Binding an extended site on a peptidoglycan recognition protein

A site built from strands and loops poses two chemical problems at once: exposed backbone groups need hydrogen-bond partners, while the nonpolar side chains between them need cover from water. Here that site belonged to a peptidoglycan recognition protein family member from Pseudomonadota, possibly a single domain of it. All structures and effects on binding were computed, not measured.

Target sequence: MPNGAHFLIDKDGTIYQTASLSRVTNHVGKLQSRCIRTLKCSPTDLQAARRAYKAGPTAFHRHESQKTFPDRYPSNSDSIGIELVGMYYMDEKTGEPVYESATDEQNASLRWLIRELSETLDVQMSEVYRHPEVGRKNATEASTARWE

Starting minibinder, 93 residues: DFFEKLSKAAKEVLKTGKPKTVVVETEDGEKIEVKLEPFKTKHGRPRVDLVVANVELKMELQQEFSKVSEQSIIQHIDPKKRKVKGDLTVFLP

The predicted pose of the binder on its target:
Amino acid sequence: MPNGAHFLIDKDGTIYQTASLSRVTNHVGKLQSRCIRTLKCSPTDLQAARRAYKAGPTAFHRHESQKTFPDRYPSNSDSIGIELVGMYYMDEKTGEPVYESATDEQNASLRWLIRELSETLDVQMSEVYRHPEVGRKNATEASTARWE
Amino acid sequence: DFFEKLSKAAKEVLKTGKPKTVVVETEDGEKIEVKLEPFKTKHGRPRVDLVVANVELKMELQQEFSKVSEQSIIQHIDPKKRKVKGDLTVFLP
């Protein structure tokens, strides 16, 4: 599965479509547990998630992938990836990455694109996520991105 | 640079309505000839197709796009709707 996404938004707000919507790209990667993150696991689901977690990230992703949306977060197979140009550097004090803030042009284009995709694909605006919300990523990634 | 060339050419194509060909250079020094072709969607929205000679060059272009992006937004879709086709394009909202 190739790395990448379906769209790239440059700092000046220019939008590139970088892959056909008919193709799956690797933009989510390894999933987080929706029921754990929303505190809605049944006792049985929680026990199964704990066992999968102990077996490592690949096993945990495999466990989540067996679920259907919306019992899990969107995966590579049922989502579109939109990437913003922006680099990070490591904060000397915290050791955590600090990402470049999204520009006003990037946020305007992002909002426009999400609405276009929602209309074209007949999907809800409510199921749009920053990567760390749904995938195993640095928590500050995309934190300044806005689309509402 | 790579994106500056593409963005400048796309803006010119949108302004003039005439196609333009540029040569862009990958990080590894490979040159890709890209033809920028204007079109409008059925709703009248202007777009610019990025046309290359073959699938290998298209994959090279896609790889260059992935090298600069670090921050991802994920939008859920119905996987049955993946049949909606798209190609490499540039657009300004």

Each variant was compared with its parent, the best design up to that point. Edits always refer to the binder.

The first variant was L6F/K11L/V90A. Binder Leu6 and Val90 had both rested against target Tyr16, while Lys11 grazed target Asp12. The combination was predicted to weaken binding greatly. No reliable complex emerged, perhaps because enlarging one neighbor of the tyrosine and shrinking another spoiled the fit.

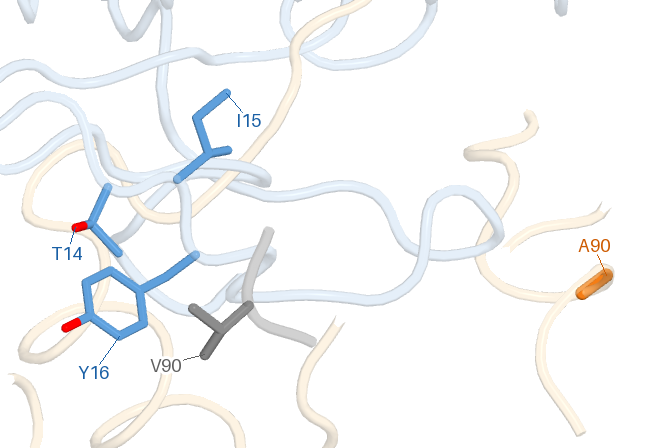
V90A is laid onto the parent's pose near target Thr14, Ile15 and Tyr16, with the old side chain gray, the new one orange and target residues blue. Throughout, dashed lines are the polar contacts of just the one model drawn; the discussion ignores those that don't recur across predictions.

In S69Y/S72K/H76L, both serines had hydrogen-bonded to target Glu83, Ser72 had also paired with target His131, and His76 had lain against target Phe69, Pro74, Asp78 and Glu127. These edits were expected to hurt badly. The binder could not be placed with confidence, and crowding at the serine positions was one possible cause.

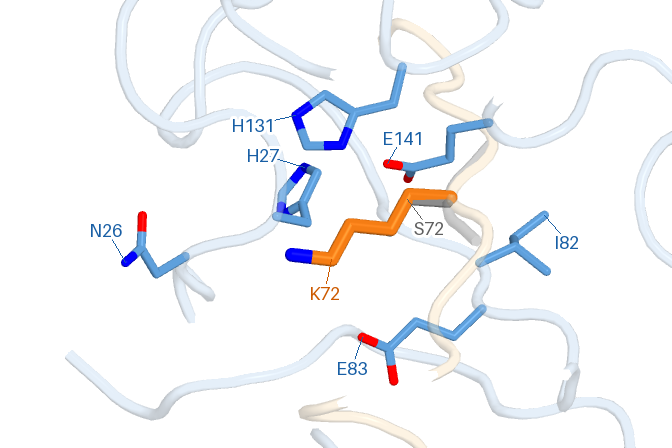
S72K is shown with target His27, Glu83, His131 and Glu141.

R82L/T89I replaced an arginine that hydrogen-bonded to target His6 and the backbone of target Leu21, Arg23, Asn76, Ser77 and Ser79, and a threonine paired with target Gln17. Predicted binding weakened sharply. Both new side chains settled against target Leu21, which probably could not repay the loss of arginine's hydrogen bonds.

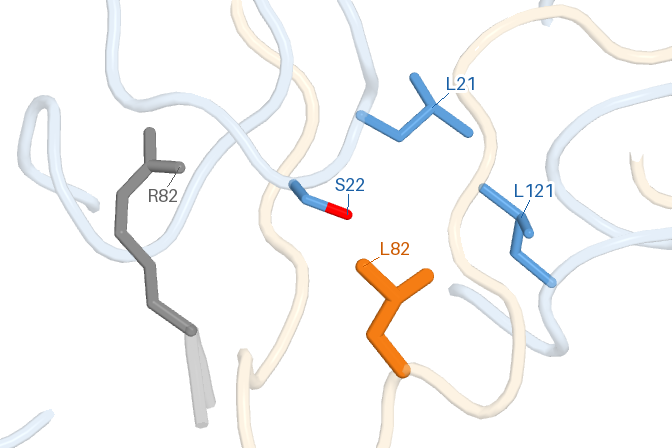
R82L is shown near target Leu21, Ser22 and Leu121, with the parent laid onto the new pose.

Q71E/S72F changed adjacent strand residues. Binder Gln71 had hydrogen-bonded to the backbone of target Glu100 and Ala142, and Ser72 had met target Glu83, His131 and Glu141. The pair was expected to hurt severely, and gave no dependable pose. Glutamate cannot donate hydrogen bonds as glutamine does, and phenylalanine may have been too large.

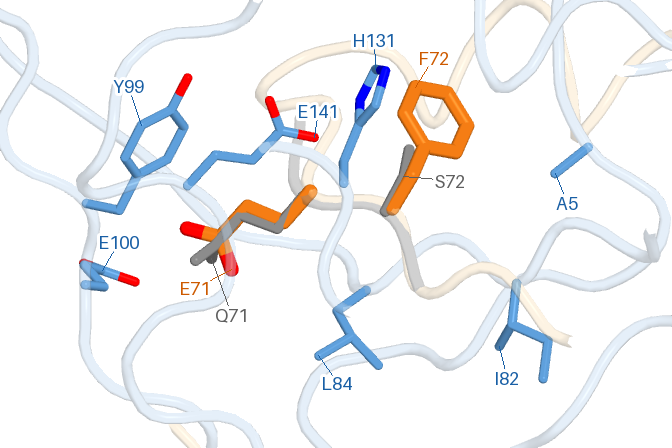
Q71E/S72F is shown with target Tyr99, Glu100, His131 and Glu141.

Next came F65K/T89D. Binder Phe65 had covered target Leu8, Tyr16 and Thr18, and Thr89 had paired with the backbone of target Gln17. Much weaker binding was predicted. With no trustworthy structure the cause stayed uncertain, though lysine would likely be a poor cover for this largely nonpolar patch.

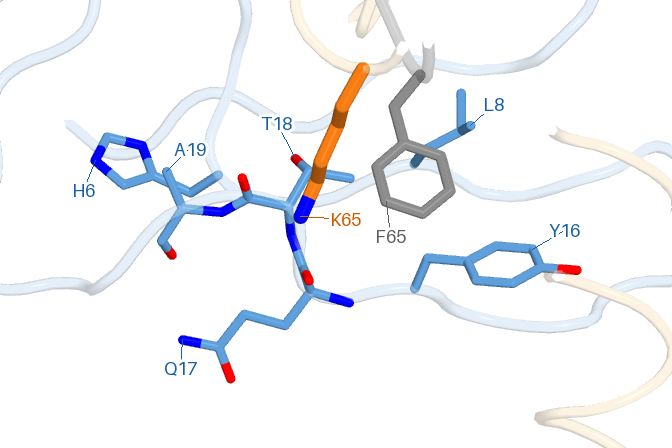
F65K is laid onto the parent's pose beside target Leu8, Tyr16 and Thr18.

G86Q/L88P altered a binder loop in which the Gly86 backbone bonded to target Ser20 and Leu88 touched target Thr18. It was predicted to weaken binding. Both contacts survived and Gln86 reached target Leu21, although binder Pro93 left target Ile15. Removing glycine and adding proline may have restricted the loop unfavorably.

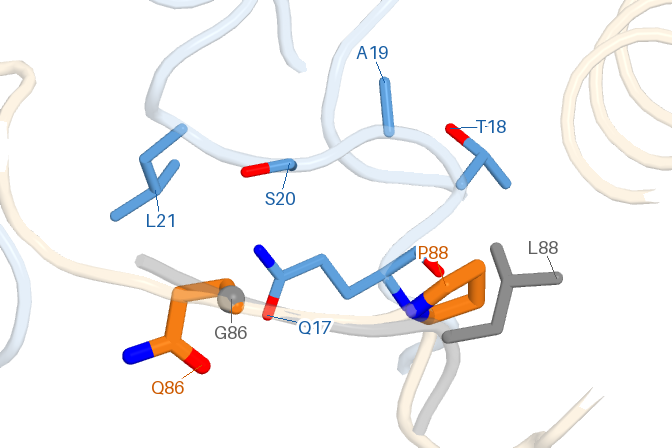
G86Q/L88P is shown along target Gln17 to Leu21.

In M59D/Q75I, binder Met59 had lacked a lasting contact, while Gln75 had sat among target Ile114, Leu117 and Val128, hydrogen-bonding to target Ser118 and the Ile114 backbone. This variant was predicted to strengthen binding and became the parent. Ile75 kept the backbone pairing with target Ile80 and nestled among target Ile82, Ile114, Val123 and Val128. Asp59 found no steady partner, and binder Arg45 lost its salt bridge to target Glu116. A branched hydrocarbon plausibly suited the greasy pocket better than an amide, but neither edit was tested alone.

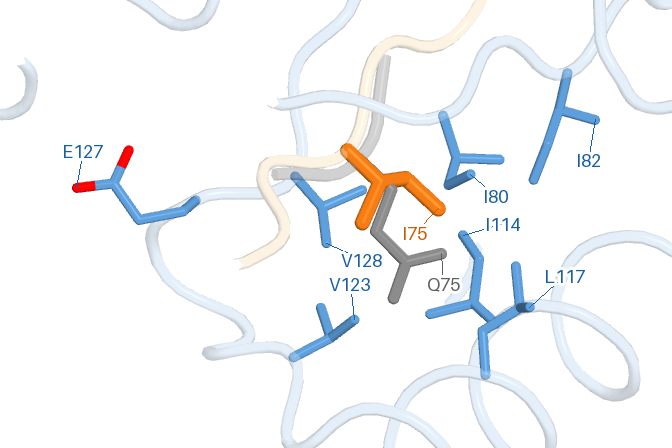
Q75I is shown among target Ile82, Ile114, Val123 and Val128.

S69A/E70V/K85L followed. In the new parent, Ser69 met target Gly86 and Met87, Glu70 lay close to the like charge of target Glu83, and Lys85 brushed target Ser20. The edits were expected to help, and all were carried forward. Ala69 touched target Glu83, and Val70 paired with the target Leu84 backbone while contacting target Gly86, Met87 and Tyr88. Leu85 reached target Gln17 and Leu21. Relief of charge repulsion was a likely contributor, though it was not isolated.

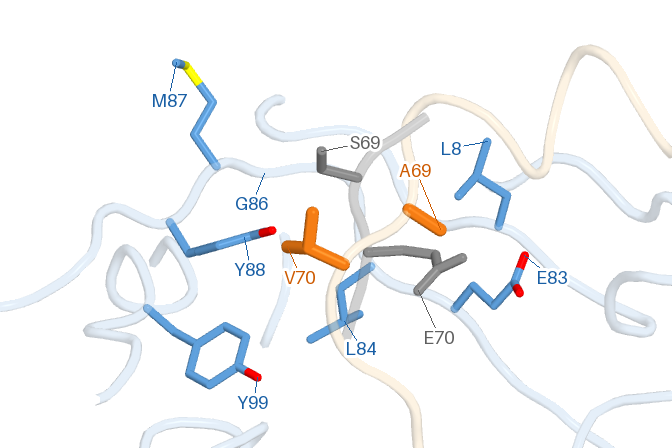
S69A/E70V is shown with target Glu83, Leu84, Met87 and Tyr88.

Before P79Y/K81N/D87Y, binder Pro79 leaned on target Asp78, Lys81 formed a salt bridge with target Asp122, and Asp87 skimmed target Gln17 and Ser20. The set was predicted to weaken binding substantially. The new residues made only glancing contacts, and binder Arg45 left target Ser109 and Trp112. Losing the Lys81 salt bridge and proline's rigidity may have outweighed gains elsewhere.

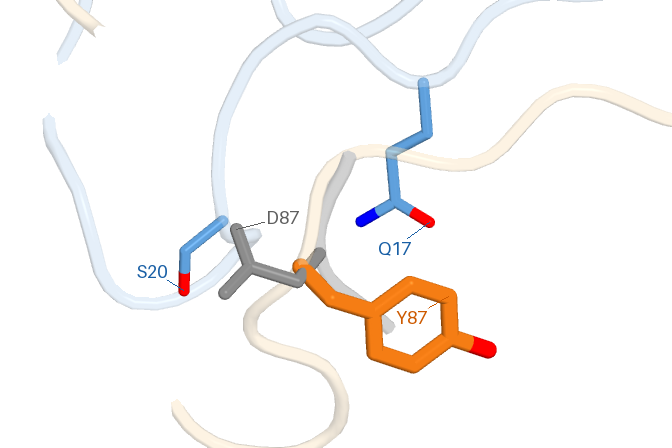
D87Y is shown beside target Gln17 and Ser20.

H76K/F91E replaced the histidine lying against target Phe69, Pro74 and Asp78 and the phenylalanine against target Ile15 and Trp112. It was expected to hurt a great deal. Lys76 kept its neighbors and gained a salt bridge to target Asp78, but Glu91 held no stable contact. The lost aromatic packing and backbone pairing at position 91 seemed the likelier cause.

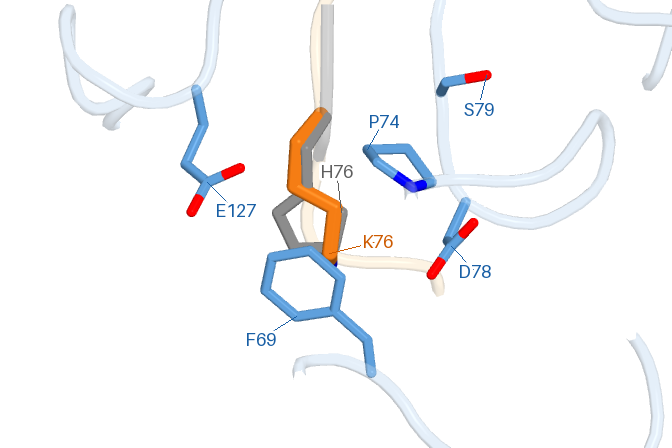
H76K is shown with target Phe69, Pro74, Asp78 and Glu127.

H76V/P93N changed the same histidine, which also bonded to the target Asp78 backbone, and the terminal proline, which rested on target Gly13 and Thr14. Binding was predicted to weaken markedly. Val76 no longer reached target Asp78, Asn93 came away, and binder Leu6 and Phe65 lost target Tyr16. Either edit could have been responsible.

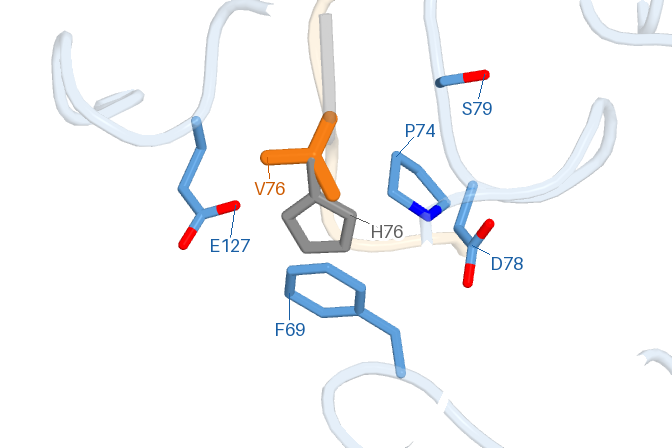
H76V is shown with target Phe69, Pro74, Asp78 and Glu127.

In Q71E/D87L/L92Y, binder Gln71 had bonded to the backbone of target Glu100 and Ala142, whereas Asp87 and Leu92 had hardly met the target. The prediction was for far weaker binding. Glu71 stayed in place but lost the Glu100 bond, and neither Leu87 nor Tyr92 engaged. An acid beside target Glu141, unable to donate a hydrogen bond, was a plausible liability.

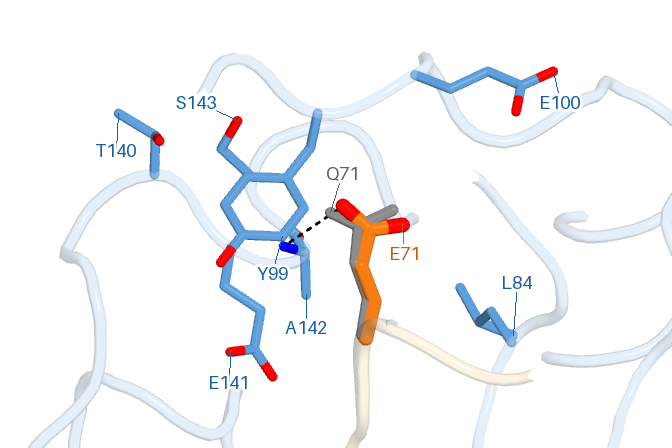
Q71E is shown among target Tyr99, Glu100, Glu141 and Ala142.

F3Y/T89H edited binder Phe3, which covered target Leu8 and Tyr16, and Thr89, the backbone partner of target Gln17. Together they were expected to hurt considerably. Tyr3 shifted to target Asp10 and Val85, and His89 lost the pairing. The added hydroxyl may have displaced the ring, or histidine may have unsettled the strand.

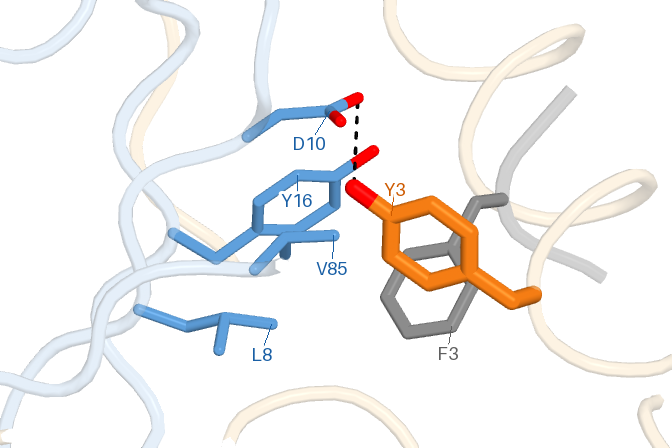
F3Y is shown with target Leu8, Asp10, Tyr16 and Val85.

Q71F/P93H removed the amide bonded to target Glu100 and Ala142 and the proline on target Gly13 and Thr14. Weaker binding was predicted. Phe71 kept its backbone pairing and lay against target Leu84, Ala102, Glu141 and Ala142. His93 had no lasting partner, and binder Phe91 lost target Trp112. The new packing perhaps made up for only part of these losses.

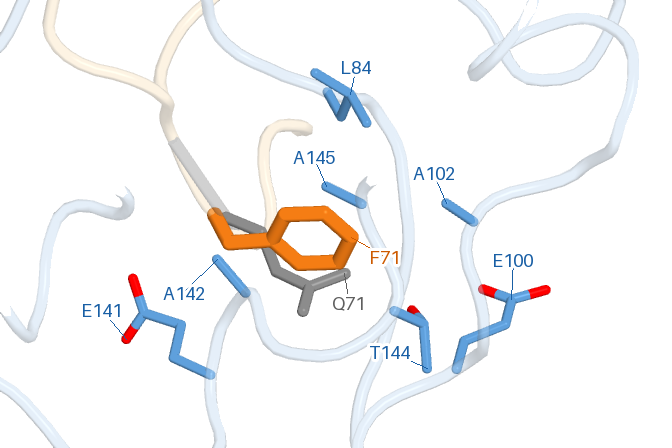
Q71F is shown among target Leu84, Ala102, Glu141 and Ala142.

In L85K/T89G, binder Leu85 had touched target Leu21, and both old residues had made backbone bonds to target Gln17. The variant was expected to help and was kept. The restored Lys85 made no steady contact, while Gly89 preserved the pairing and binder Arg47 gained a hydrogen bond to target Gln17. Glycine may have let the strand settle, but the contacts did not clearly explain the gain.

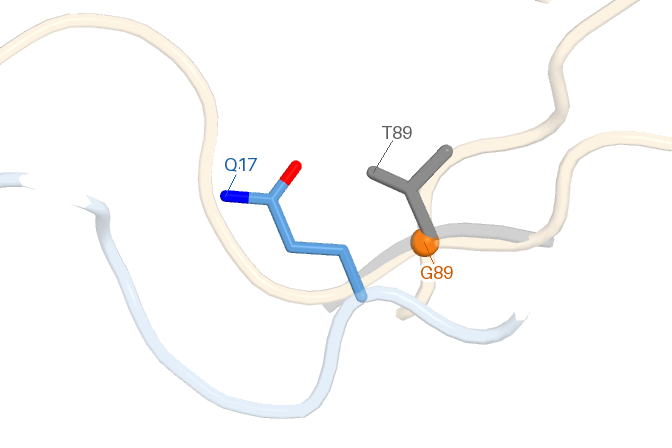
T89G is shown beside target Gln17.

That variant was the best overall. It differed from the start by M59D/S69A/E70V/Q75I/T89G and was predicted to bind far more strongly, with a confidently modelled interface in which binder Asp59 now formed a salt bridge with target Arg23.

Final sequence: DFFEKLSKAAKEVLKTGKPKTVVVETEDGEKIEVKLEPFKTKHGRPRVDLVVANVELKDELQQEFSKVAVQSIIIHIDPKKRKVKGDLGVFLP

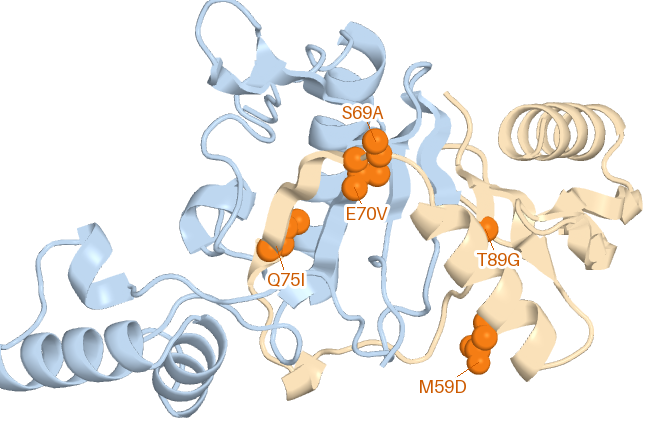
The final complex is shown with the target pale blue, the binder pale orange and side chains that differ from the start as orange spheres.

The predictions favored a binder that paired its backbone with the target along binder positions 69 to 77 and again at 89 and 91. Because edits came in groups, the preferences at single positions remained inferences. The main stretch did best with small residues at 69 and 72, an uncharged valine at 70 beside target Glu83, a hydrogen-bond-donating glutamine at 71, a nonpolar isoleucine at 75 and histidine at 76. Binder Ile73, Ile74 and Ile77 added nonpolar packing but were never varied.

Elsewhere, the favored binder kept Lys81 near target Asp122, Arg82 bonded to target backbone, Phe3 and Phe65 around target Tyr16, and Phe91 against target Ile15 and Trp112, with glycine sufficient at 89. The predictions disfavored combinations that put charge in place of Phe65 or Phe91, bulk at 72 or an acid at 71, as well as those that removed Arg82 or the prolines at 79 and 93.